Side-chain edits in a minibinder directed at cytochrome C

A helical methionine, with leucines nearby and glutamates on either side in the sequence, marks the site considered here on cytochrome C from Betaproteobacteria. The binder is an 81-residue minibinder. All structures and changes in binding described here are computed, and none is measured.

Target sequence: MRSLRVMWACCAALWLPSVAFADAQAGATKAAVCSACHGLTGNSTTGEYPSLAGQTARYLYLQLRDFKAGRRSDPRMSPMAANLSPDDMHDLADYFASQKLVATDFKADAVKVDAGRKKSEELLCTMCHLGGFTGQNEMPRVAGQQYTYIVKQLQDFRAKNRTNDAGNMTSVTKTLTDADIENLANYIANLQ

Starting binder sequence: MSSPEVSTPAARRAAQRDADQLLRDIAANPRITRARAFRIALDLLHRAPLSLKDKNALADQYRQRLNRLMDQRPADPDDDQ

In the starting complex, binder helix 2 lays F38, L42 and L45 across a hydrophobic patch formed by that methionine, target M127, with L124, C128 and M139. Binder helix 3 meets M127 through A59, Y62 and R63, and an acidic tail reaches target R58 and R65. Every edit is to the binder. Each design is made from and compared with the baseline, the best design so far, which is initially the starting sequence.

(1) R34E is predicted to bind worse than the baseline. In helix 2, the original arginine lies against target N137 and E138 and forms a salt bridge with E138. Glutamate keeps these neighbors, reaches target M139, and hydrogen-bonds to N137 and the E138 backbone, but it sets a negative charge beside that of E138. The switch from attraction to repulsion probably outweighs these gains and a new salt bridge between binder D79 and target R65.

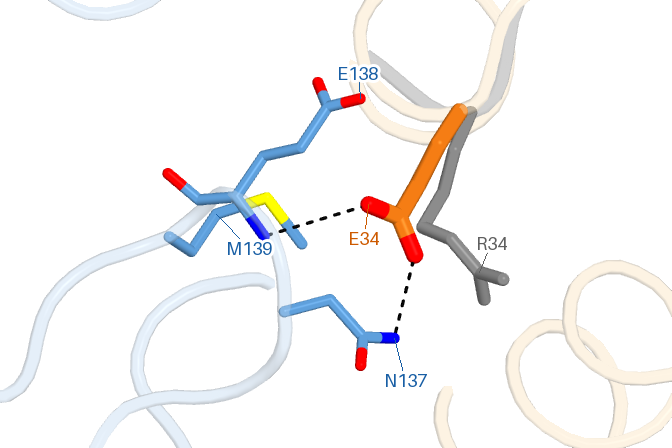
Binder edit R34E beside target N137, E138 and M139, with the old side chain in gray, the new one in orange and target residues in blue. In every panel, a dashed line is a polar contact in that particular model; the text counts only contacts that most of the models share.

(2) With A35G+R63D, predicted affinity is far lower. In the baseline, the backbone of A35 in helix 2 hydrogen-bonds to target N168, while R63 in helix 3 rests against target M127, L130 and Q136. The edited binder cannot be placed reliably on the target, so its contacts are unknown. Glycine may loosen the helix, and aspartate may bring a charge too close to nonpolar surface, but the two effects cannot be separated.

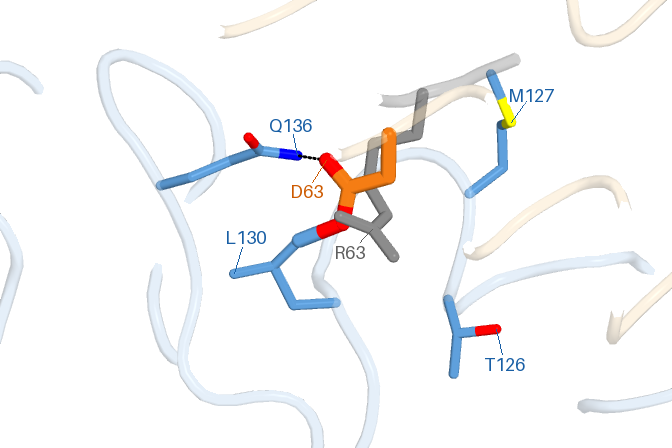
Binder edit R63D with target T126, M127, L130 and Q136.

(3) R34L+N56L lowers predicted affinity. Leucine at position 34 still touches target N137 and E138 but cannot form the salt bridge. In helix 3, N56L trades a hydrogen bond to the target E121 backbone for packing against E121 and L124, and binder L52 shifts from target E122 to E121. Either lost polar interaction could account for the result, although a cost at position 34 would agree with design 1.

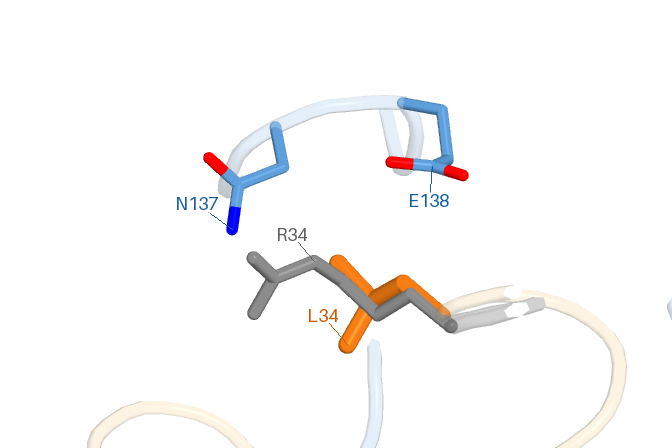
Binder edit R34L with target N137 and E138.

(4) R63N+D78N leaves predicted affinity essentially unchanged. Asparagine at position 63 replaces the arginine's packing with hydrogen bonds to target Q136 and the M127 backbone. In the tail, residue 78 loses its backbone hydrogen bond to target R65. Binder L45 also parts from target M127 and binder N56 loses its bond to target E121, which binder L52 now touches. Gains and losses appear to balance, and the edits are not kept.

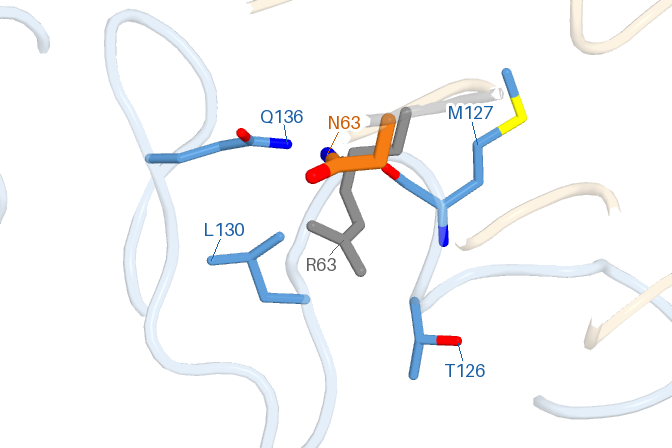
Binder edit R63N with target T126, M127, L130 and Q136.

(5) L42E is predicted to bind far worse. The leucine, in helix 2, sits against target L124 and M127, and with glutamate in its place no dependable bound arrangement emerges. The likely cause is the cost of stripping water from a carboxylate to bury it against side chains that offer no compensating charge.

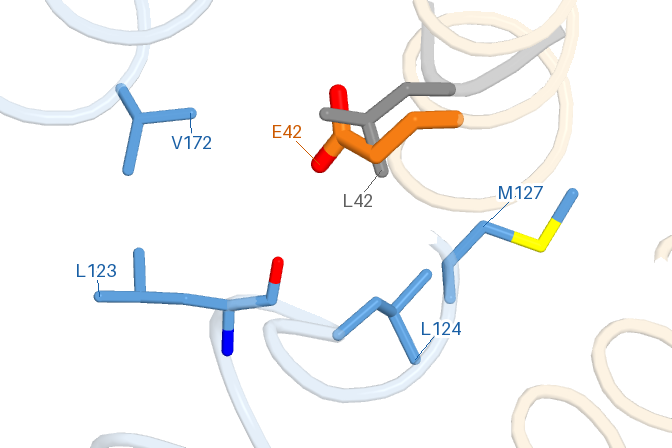
Binder edit L42E with target L123, L124, M127 and V172.

(6) A35L is predicted to bind far better. Alanine at this helix 2 position contributes only a backbone hydrogen bond to target N168. Leucine preserves that bond and extends to target E138 and A166. It seems to fill space that alanine leaves empty against the target's loops, where even a glutamate offers a nonpolar stretch of side chain for packing. The A35L design becomes the baseline.

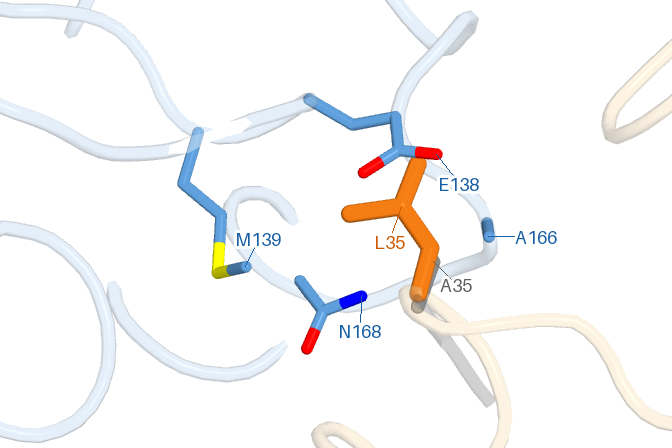
Binder edit A35L with target E138, M139, A166 and N168.

(7) For F38V+R39V, predicted affinity is far lower than for the new baseline. In helix 2, F38 spans target M127, C128 and M139, whereas valine reaches only C128. In this baseline R39 lies along target G167 and N168, making backbone-mediated hydrogen bonds with both, and valine retains only packing against N168. Binder K55 also loses touch with target L124. Valine is probably too short for these contacts, and its β-branched shape suits helices poorly, but the share due to each edit is unknown.

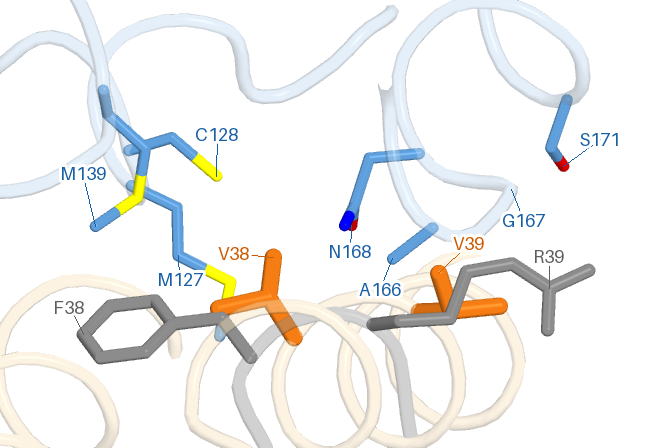
Binder edits F38V+R39V with target M127, C128, M139, G167 and N168 among their neighbors.

(8) A75F makes no appreciable difference to predicted affinity. Alanine in the tail loop has no lasting contact with the target, while phenylalanine settles against target R58 and L62. Binder R34 meanwhile comes near the like charge of target R58. That repulsion may offset the new packing, or a contact made from a presumably mobile loop may be worth little. The baseline stays as it is.

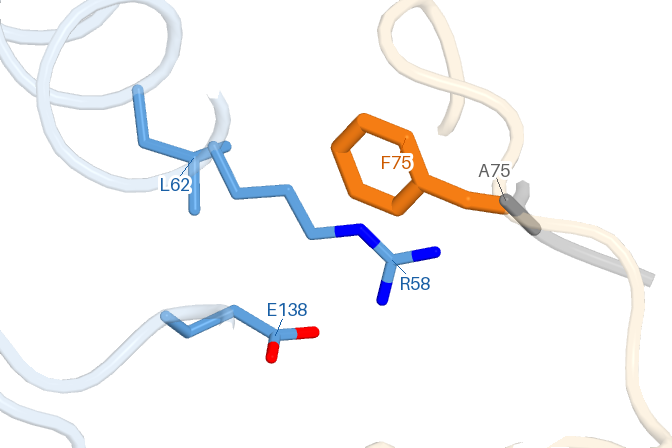
Binder edit A75F with target R58, L62 and E138.

(9) The F38I+Y62I design is predicted to bind worse. Isoleucine at position 38 holds on to target C128 and M139 but not M127, whereas binder residue 62, in helix 3, touches M127 before and after the edit. The hydrogen bond from binder H46 to the target L123 backbone disappears, as does the contact of binder K55 with target L124. As in design 7, the loss of M127 contact from position 38 is a plausible cause, though neither design isolates it.

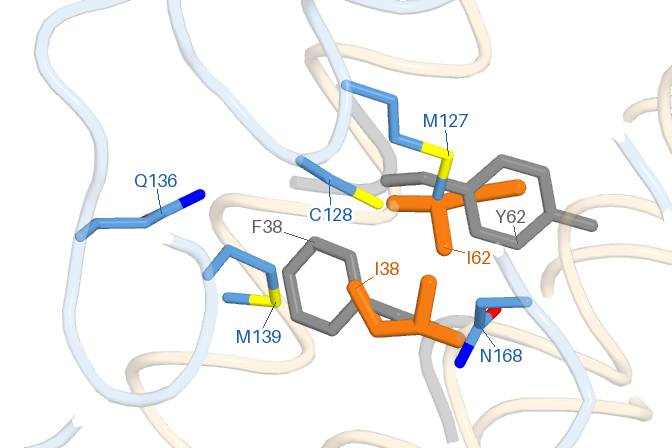
Binder edits F38I+Y62I with target M127, C128, Q136, M139 and N168.

(10) A41L+D78F is predicted to bind about as well as the baseline. In helix 2, leucine turns the glancing contact of A41 with target M127 into full packing, but binder L45 and Y62 both lose their hold on that methionine. The larger side chain may simply take the place of its neighbors. In the tail, residue 78 only grazes target R65, whether it is aspartate or phenylalanine. Neither edit is retained.

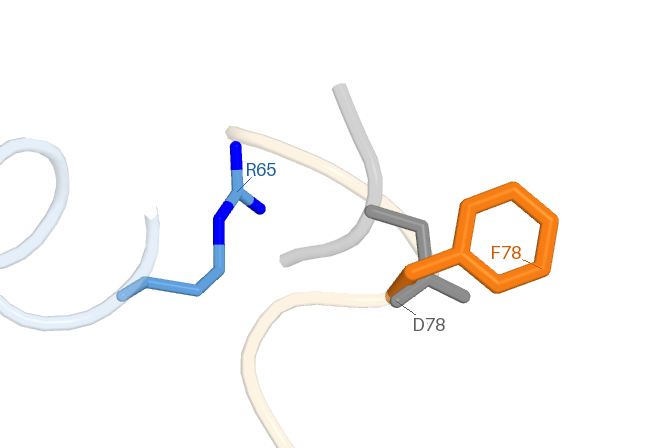
Binder edit D78F with target R65.

(11) With H46E+N56Q, predicted affinity stays about level. H46 in helix 2 hydrogen-bonds to the target L123 backbone and leans on L124, while glutamate makes no persistent contact. Position 56 is only loosely engaged in this baseline, brushing target E121, L124 and T126, and glutamate likewise skims E121 and L124. The contacts do not explain why losing the histidine's interactions costs so little. The edits are not carried forward.

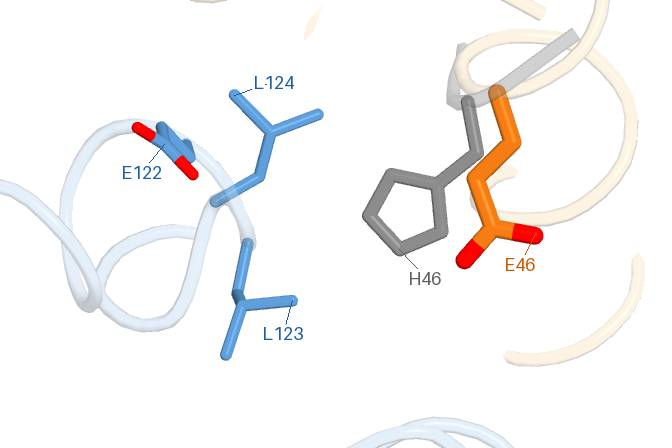
Binder edit H46E with target E122, L123 and L124.

(12) H46L leaves predicted affinity much the same. Leucine cannot make the histidine's hydrogen bond to the target backbone, but it lies against both L123 and L124 of the target. Together with design 11, this suggests that the bond is dispensable and that position 46 accepts quite different side chains. The baseline keeps its histidine.

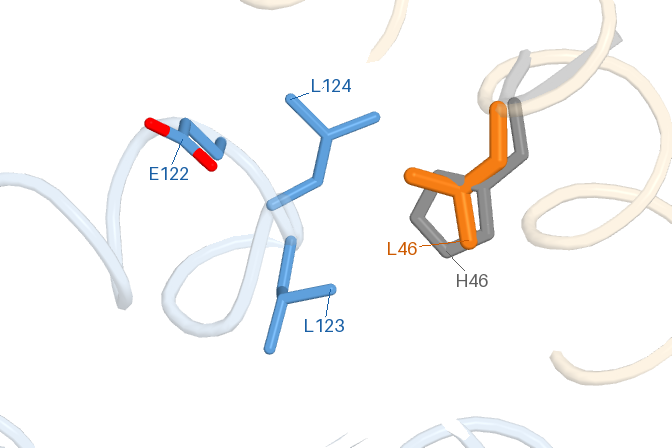
Binder edit H46L with target E122, L123 and L124.

(13) For N56H+D79A, predicted affinity is higher. Where asparagine makes only marginal contact from helix 3, histidine hydrogen-bonds to the target E121 backbone and fits against E121 and L124. In the tail, D79A removes faint contacts with target R58, L62 and R65, and elsewhere binder R39 loses its bond to the target G167 backbone. A ring that can both donate a hydrogen bond and pack is the likelier source of the gain, since leucine here only packs and glutamine hardly engages. A contribution from D79A cannot be excluded, however. Both edits join A35L in the baseline.

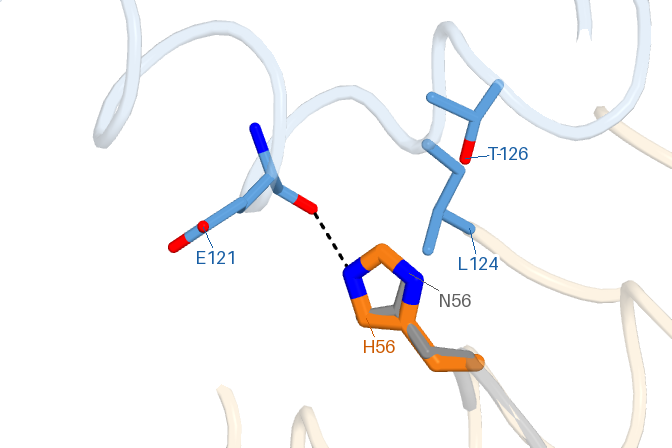
Binder edit N56H with target E121, L124 and T126.

(14) A37G+F38M is predicted to bind no better and no worse. Position 37 in helix 2 has no stable target contact as alanine or glycine. Methionine at position 38 covers target M127, C128 and M139, just as phenylalanine does. Binder R39 regains its bond to target G167 and touches S171, and binder R63 bonds to the target M127 backbone. Set beside the valine and isoleucine variants, this suggests that nonpolar reach matters more than aromaticity at position 38. The edits are not adopted.

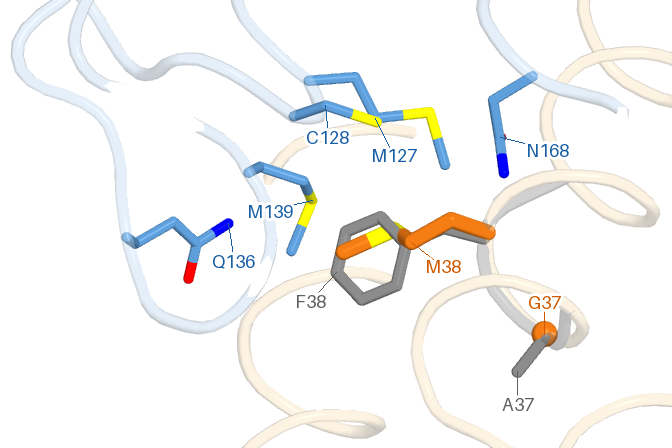
Binder edits A37G+F38M with target M127, C128, Q136, M139 and N168.

(15) R63Y gives a lower predicted affinity. In this baseline the helix 3 arginine lightly touches target T126, M127, L130 and Q136. Tyrosine rests against L130, while binder L42 gains contact with target M127 and binder H46 with target L123. These added contacts do not account for the decline. A rigid, bulky ring may suit this partly polar spot less well than arginine or asparagine, and the edit is dropped.

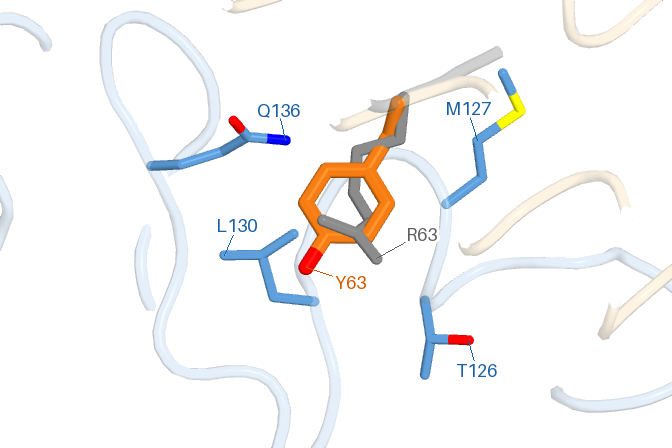
Binder edit R63Y with target T126, M127, L130 and Q136.

The best design overall is design 13, which carries A35L+N56H+D79A. It is predicted to bind far better than the starting binder, and its interface is modelled with confidence.

Final binder sequence: MSSPEVSTPAARRAAQRDADQLLRDIAANPRITRLRAFRIALDLLHRAPLSLKDKHALADQYRQRLNRLMDQRPADPDADQ

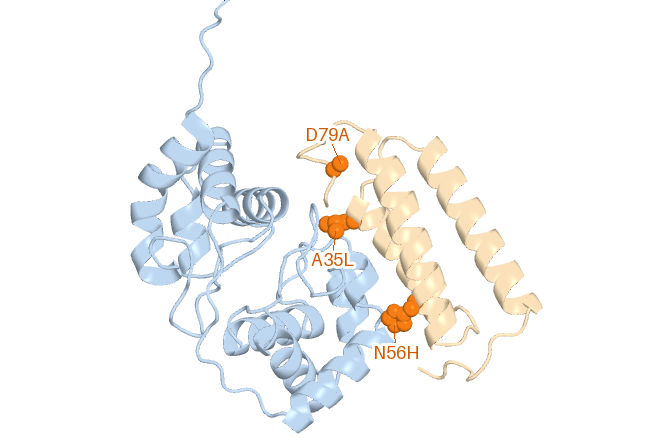
The whole final complex, with the target in pale blue, the binder in pale orange and the side chains changed by A35L+N56H+D79A as orange spheres.

For this target, the predictions favor a nonpolar face on binder helix 2 that covers target L124, M127, C128 and M139. On the binder, this means leucine at position 42 and a far-reaching hydrophobic side chain, phenylalanine or methionine, at position 38. Leucine at position 35, filling the space beside target E138 and A166, gives the clearest single gain. Around this core, the predictions favor arginine at position 34 to pair with target E138. With less certainty, because the evidence comes from paired edits, they also favor arginine at position 39 along target G167 and N168, and histidine at position 56 against target E121 and L124.

The predictions disfavor glutamate at binder positions 34 and 42 and tyrosine at position 63. Paired edits also caution against β-branched residues at 38 and 39, glycine at 35 and aspartate at 63. Binder position 46 is permissive, and extra hydrophobic bulk at position 41 or in the tail brings no predicted benefit in the designs examined.